User: How does this nanobody sit on its target, a membrane protein from Yersiniaceae?

Target: MPFFYLQIRKNHLTLKNLDSQKVVSGTANFSTERLLIGEFFIAEACLYPLVSQVLPGFINQLKRRCLRTHILIHAQEMLEGGVSQVEQRIMREFTVPSFPKGYHSLYAAPQTLSDDAVKRIILMGSETLLTAADLKI

Starting binder: QVQLQESGGGLVQPGGSLRLSCAASGFTSSDAIMSWVRQAPGEGREWVSSIITSDGSTYYADSVKGRFTIARDNVKNTLYLLMDSLKSDDTAVYYCARKDLPRARLSWGQGTQVTVSS

Computed backbone of the complex, before any changes:
């Protein structure tokens, strides 16, 4: 079951497959002055083509829809005042077309995580957003 | 409703051993991630170990590798943490957690205290 690390910065997505170490990134105008993910469908369209670049070439579209995955969704910017439940929902939902069988974990902090830290957060699990204050990493 | 009950904690000397148990009931899916997570006073939660029920894969924090063993009894629906070579740094409340797949519902036990002190 593959592990993915999705980093969200202003108008920028980075996706890493922790099993293969492949890293890809994309940019699009999905952030606004107030929301990291403000333009929902632009963020969806930015992420979707990145997934094929981090999966083995033999994973076709049908297999991708059935593939169970673990995904850490990590908001790294626009963290002032915390991340609302609406924003947390949006961060999960824009990934659904890309990872329809994805098991999501959410994390909000400015620092990029090591592969081991990403796996620890995914495996520990949470229904809610995690921050550095919630964890001893 | 998933219910988790930890037991087996206590006071032990450095170098000692303990076995923690977590009895699980009320889940509707056999697919889960089961974990041990610990928390010392004034600190954040620290992931210790996990097992993925579908394939039996086990994962350990670097701080416990070689000393702790996670195991399951599928018949009894019980998760174990076998802790050897205990150190004072292992002193914490140990929680059992179950993340039911695919709905990703997370359940926690009440915790069991482990104290490593001479």
């Amino acid at each position: 079951m593959p592990f993915f690390y999705l980093q969200i910065r202003k108008n920028h997505l980075t996706l890493k497959n922790l099993d293969s170490q492949k890293v890809v990134s994309g940019t699009a105008n999905f952030s606004t002055e107030r929301l990291l993910i403000g333009e929902f469908f632009i963020a969806e369209a930015c992420l979707y083509p990145l997934v094929s670049q981090v999966l083995p070439g033999f994973i076709n579209q049908l297999k991708r829809r059935c593939l169970r995955t673990h995904i850490l969704i990590h908001a790294q910017e626009m963290l002032e005042g915390g991340v609302s439940q609406v924003e947390q929902r949006i961060m999960r939902e824009f990934t659904v077309p890309s990872f329809p069988k994805g098991y999501h974990s959410l994390y909000a902090a400015p620092q990029t995580l090591s592969d081991d830290a990403v796996k620890r957060i995914i495996l520990m699990g949470s229904e809610t957003l995690l921050t550095a204050a919630d964890l001893k990493i | 409703q998933v219910q988790l009950q930890e037991s087996g904690g206590g006071l032990v000397q450095p170098g000692g051993s303990l076995r923690l148990s977590c009895a699980a009931s009320g889940f509707t899916s056999s697919d889960a991630i089961m974990s041990w997570v610990r928390q010392a006073p004034g600190e954040g939660r620290e992931w210790v170990s996990s097992i993925i029920t579908s394939d039996g894969s086990t994962y350990y924090a670097d701080s416990v590798k070689g000393r702790f063993t996670i195991a399951r009894d599928n018949v009894k629906n019980t998760l174990y943490l076998l802790m050897d070579s205990l150190k004072s740094d292992d002193t914490a409340v140990y929680y059992c957690a179950r993340k039911d797949l695919p709905r990703a519902r997370l359940s926690w036990g009440q915790g069991t205290q482990v104290t490593v002190s001479s």

Advisor: The structures and binding outcomes here are all computed, not measured. With each chain numbered sequentially, binder V37, W47, S50 and Y59 cover a target helix around L123 and M124, while binder R45 pairs its backbone with target D134 and K136. In CDR1, D31 forms a salt bridge with target R68, and I33 meets target H70. In CDR3, L101 and P102 rest against target Y103, and L106 lies along target G125 to E127.

User: Should the K99→Q variant bind worse than the starting design?

Advisor: No, it is predicted to bind better. This CDR3 lysine only grazes the target, whereas glutamine packs against target Y103 and hydrogen-bonds to it and to the target L123 backbone. A neutral amide, able to donate and accept hydrogen bonds, seems to suit the site. This variant becomes the parent sequence, the best so far and the base for further replacements.

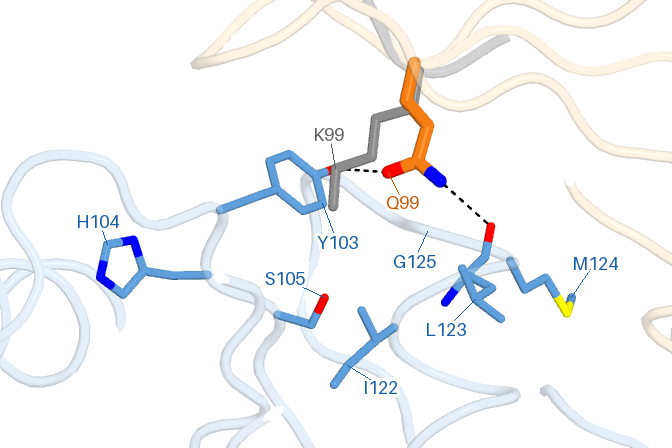
K99→Q near target Y103, I122 and L123, with the old side chain gray, the new one orange and target residues blue. In every panel, a dashed line is a polar contact in that particular model; a bond that most other predictions lack is treated as absent in the text.

User: Is L106→F deleterious to binding?

Advisor: No, it is predicted to be advantageous. Leucine touches target G125 and S126 and makes a backbone hydrogen bond to E127. Phenylalanine gives up that bond but lies against all three, probably because its flat ring covers this loop better. Binder I33 also gains contact with target Y103. F106 is carried forward.

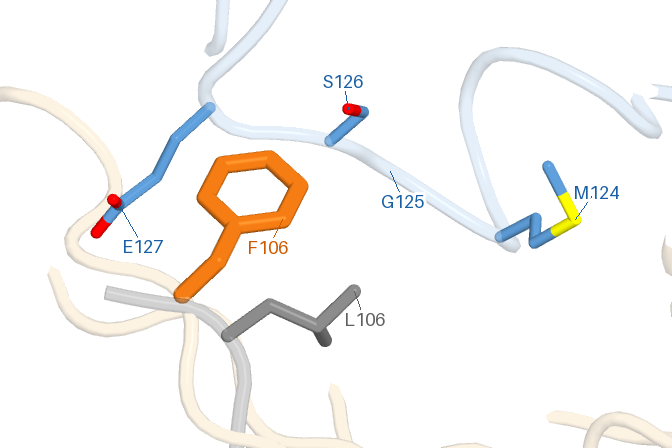
L106→F beside target G125, S126 and E127.

User: How would you characterise the outcome of F106→E?

Advisor: Predicted binding is greatly impaired. No reliable bound arrangement emerges, so the new contacts are unknown. Plausibly, losing the ring and placing a negative charge near target E127 both hurt. F106 stays.

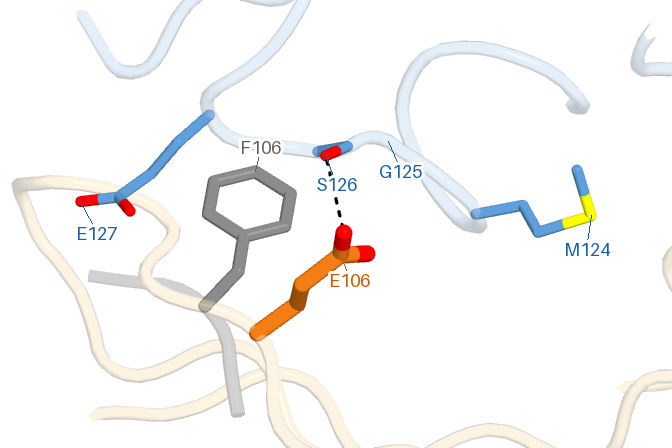
F106→E with target M124 through E127.

User: Would the I52→P variant bind less well than the parent sequence?

Advisor: Yes, less well in the prediction. This CDR2 isoleucine only brushes target M1 and H70, and proline makes no lasting contact. Elsewhere, binder Q99 loses hydrogen bonds to the backbone of target I122 and L123, suggesting that proline's rigid backbone alters how the binder sits. I52 is retained.

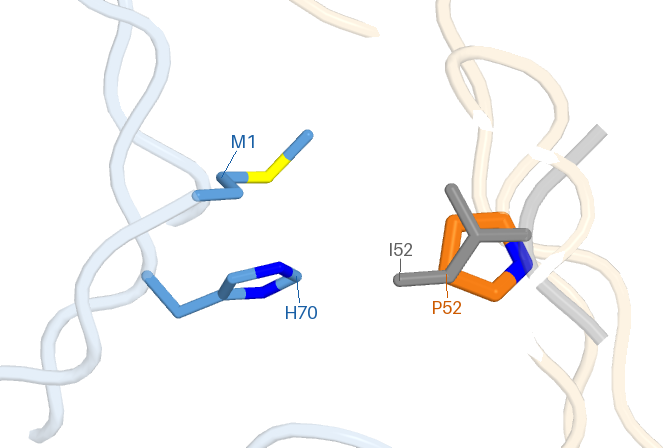
I52→P near target M1 and H70.

User: Suppose L101→Q were present. Would this become a poorer binder?

Advisor: No, it is expected to be a better one. Glutamine keeps leucine's packing against target Y103 and adds a hydrogen bond to the backbone of target K101. The backbones of binder D31 and A32 also bond to target Y103, and binder D62 no longer sits close to the like-charged target D116. These polar changes may all contribute. Q101 joins the parent sequence.

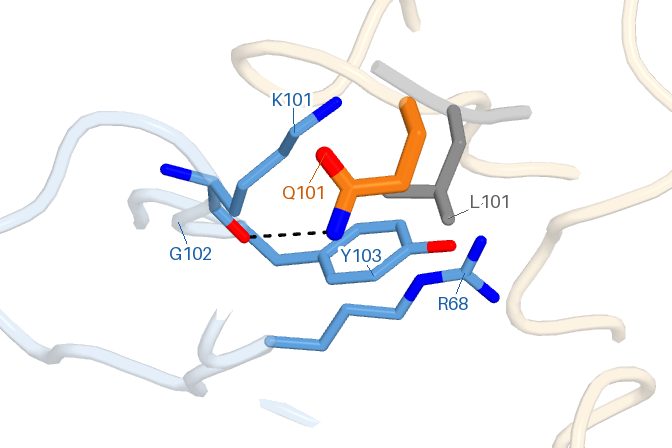
L101→Q beside target K101, G102 and Y103.

User: Should F106→L bind worse than this parent sequence?

Advisor: Yes, it is predicted to bind far worse. Leucine recovers the backbone hydrogen bond to target E127 but loses the ring's contact with G125, and binder A32 loses its bond to target Y103. Covering the target loop appears to matter more than the recovered bond. F106 remains.

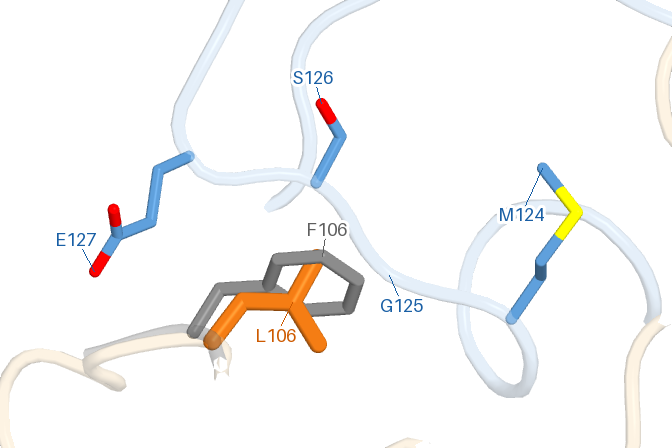
F106→L alongside target G125, S126 and E127.

User: Is I33→D deleterious?

Advisor: Yes, severely so in the prediction. Isoleucine packs against the rings of target H70 and Y103, while the aspartate variant cannot be placed on the target with confidence. A short, charged side chain probably loses that packing and is costly to shield from water. The replacement is dropped.

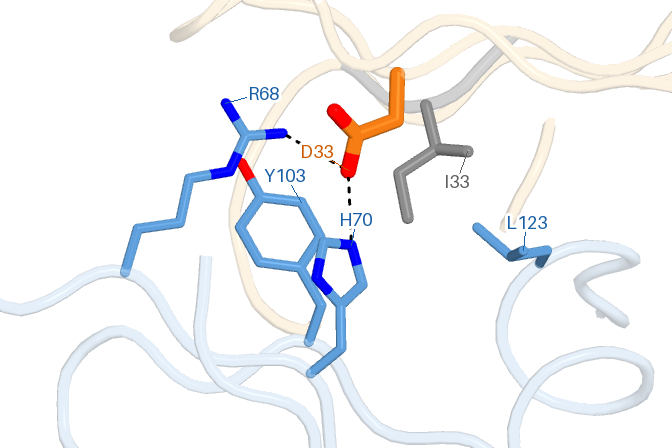
I33→D among target R68, H70, Y103 and L123.

User: What is the binding outcome of Q99→K?

Advisor: Modelled binding is sharply impaired. Glutamine here packs against target Y103 and G125 and bonds to the backbone of I122 and L123. Lysine keeps the Y103 contact but bonds to target S105 and the H104 backbone instead. Which partners it reaches seems to matter, and its charge may be poorly accommodated. Q99 stays.

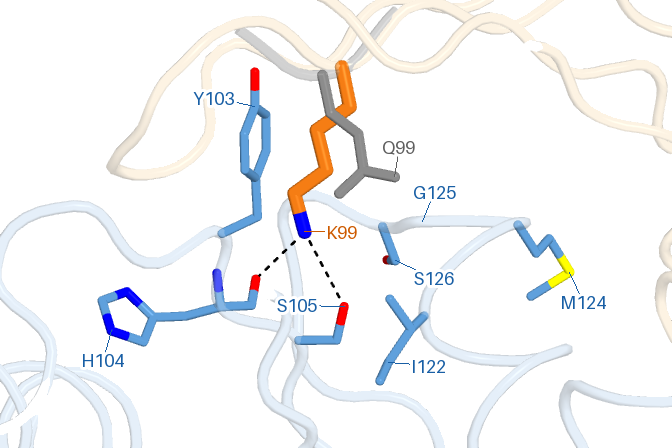
Q99→K with target Y103, H104, S105 and I122.

User: Would Q101→D bind less well?

Advisor: Yes, it is expected to bind less well. Aspartate loses glutamine's bond to the target K101 backbone and scarcely reaches target Y103. That fits a shorter side chain with no amide to donate a hydrogen bond. The parent sequence is unchanged.

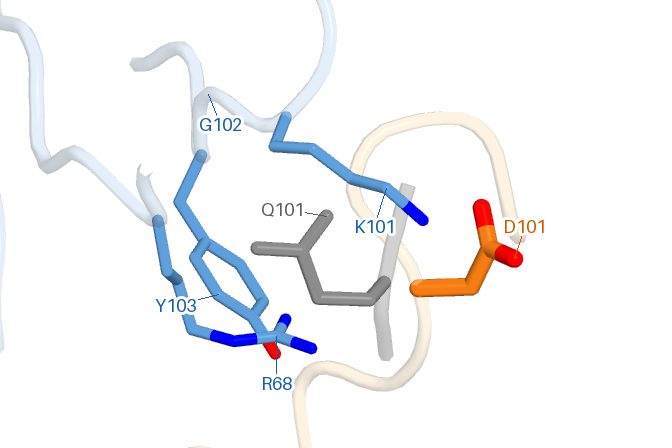
Q101→D near target K101, G102 and Y103.

User: With Q99→I present, would the binder be poorer?

Advisor: Yes, poorer by prediction. Isoleucine preserves the packing against target Y103 and G125, but its hydrocarbon side chain cannot bond to the backbone of target I122 and L123. This trial suggests that packing supplies only part of glutamine's value, and Q99 is kept.

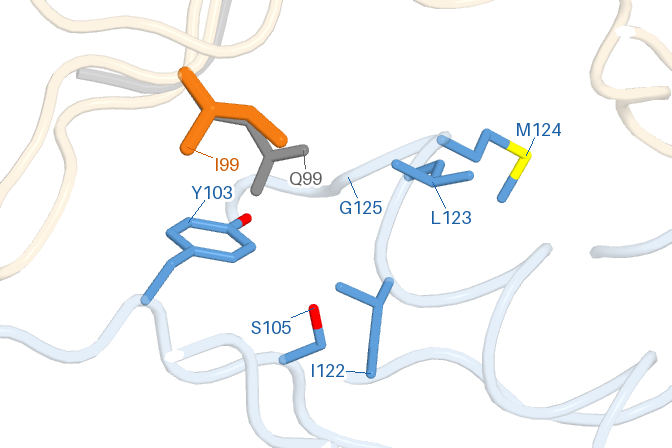
Q99→I among target Y103, I122, L123 and G125.

User: Should the Q101→L/P102→E variant bind worse than the parent sequence?

Advisor: No, it is predicted to bind better. Leucine trades glutamine's contacts for packing against target H70 and G102, plus a backbone-to-backbone bond with G102. Binder P102 only skimmed the target, and glutamate finds no stable partner. Target Y103 gains contact with binder F106 while losing its links to binder D31, A32 and I33. CDR3 may be settling differently, but this trial cannot credit either replacement alone. Both are carried forward.

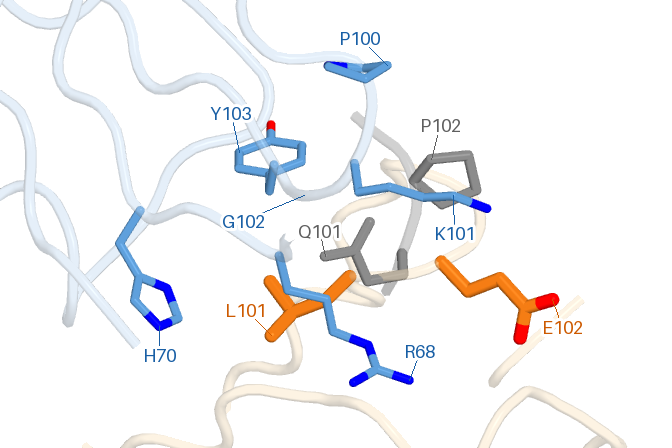
Q101→L/P102→E near target H70 and P100 through Y103.

User: Is Q99→F deleterious to binding?

Advisor: Yes, it is computed to be strongly deleterious. No dependable complex emerges. Phenylalanine cannot make glutamine's bonds to target I122 and L123, and its ring may be too bulky for the space by target Y103 and G125. Q99 remains.

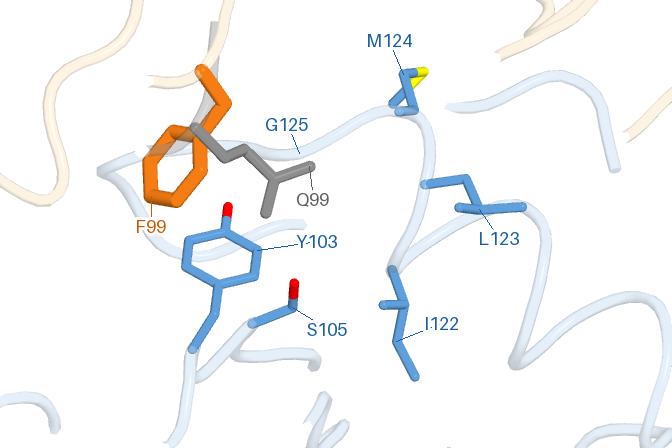
Q99→F with target Y103, I122, L123 and G125.

User: How does F106→L fare in the current parent sequence?

Advisor: Predicted binding is impaired. Leucine touches target G125 through E127 and makes the backbone bond to E127, but lacks the ring's contact with target Y103. Binder S50 also loses its bond to the target L123 backbone, and binder L101 its packing against target G102. The broader ring again seems the better fit and stays.

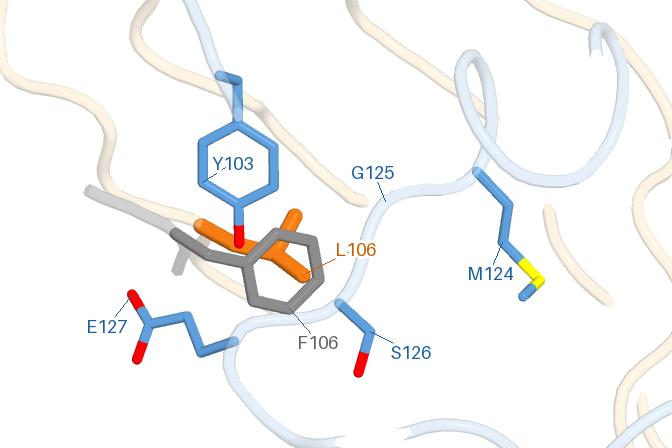
F106→L beside target Y103 and G125 through E127.

User: Would A97→F bind less well?

Advisor: Yes, far less well in the prediction. At the base of CDR3, alanine hardly meets target M124, whereas phenylalanine presses against M124 and G125. However, the bond from binder S50 to target L123 goes, as does the packing of binder Q99 on target G125 and binder L101 on target G102. The added bulk may wedge the surfaces apart. A97 is retained.

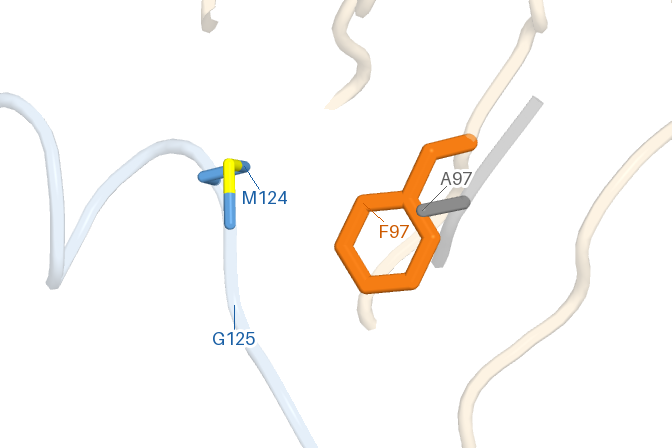
A97→F next to target M124 and G125.

User: Suppose A104→N/L106 were the combination, made by A104→N/F106→L. Would the binder be poorer?

Advisor: Yes, it is expected to be poorer. In CDR3, asparagine packs against target Y103, which alanine only grazed, while leucine loses the ring's Y103 contact and regains the backbone bond to target E127. Binder L101 shifts its packing from target G102 to R68, binder S50 loses its bond to target L123, and binder D62 nears the like-charged target D116. F106→L alone also fares worse, so asparagine's own effect is unclear. Neither is kept.

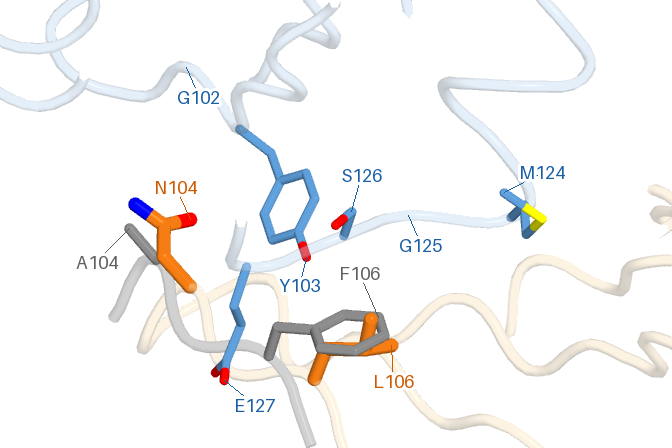
A104→N/F106→L near target G102, Y103 and G125 through E127.

User: Which design is best overall?

Advisor: The variant carrying K99→Q/P102→E/L106→F, which has a confidently modelled interface and is predicted to bind far better than the start.

Its sequence: QVQLQESGGGLVQPGGSLRLSCAASGFTSSDAIMSWVRQAPGEGREWVSSIITSDGSTYYADSVKGRFTIARDNVKNTLYLLMDSLKSDDTAVYYCARQDLERARFSWGQGTQVTVSS

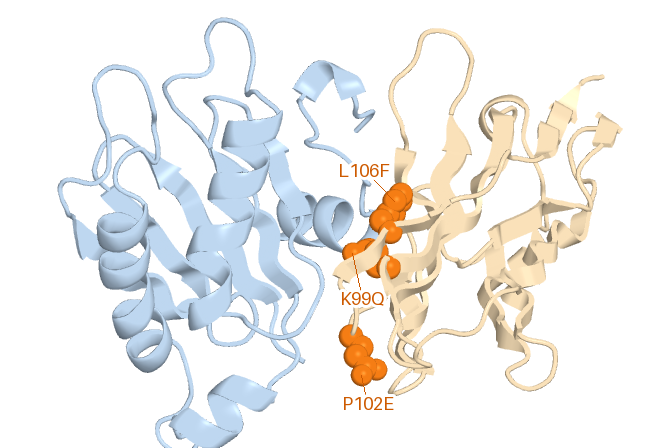
The whole final complex, with the target pale blue, the binder pale orange and side chains that differ from the start as orange spheres.

User: What does this target want from a binder?

Advisor: The predictions favor an amide at binder position 99 to bond with the backbone of target I122 and L123, an aromatic ring at 106 to span target Y103 and G125 to E127, and a hydrophobic side chain at 33 against target H70. Position 101 depends on context: glutamine beats leucine beside P102, yet leucine paired with E102 does better still. Binder V37, W47 and Y59 cover the target helix, and D31 and E43 form salt bridges with target R68 and K136, though no trial varies them.

The predictions disfavor aspartate at binder 33 or 101, glutamate or leucine at 106, lysine or hydrophobic replacements at 99, proline at 52 and a bulky ring at 97, where new packing appears to cost contacts elsewhere.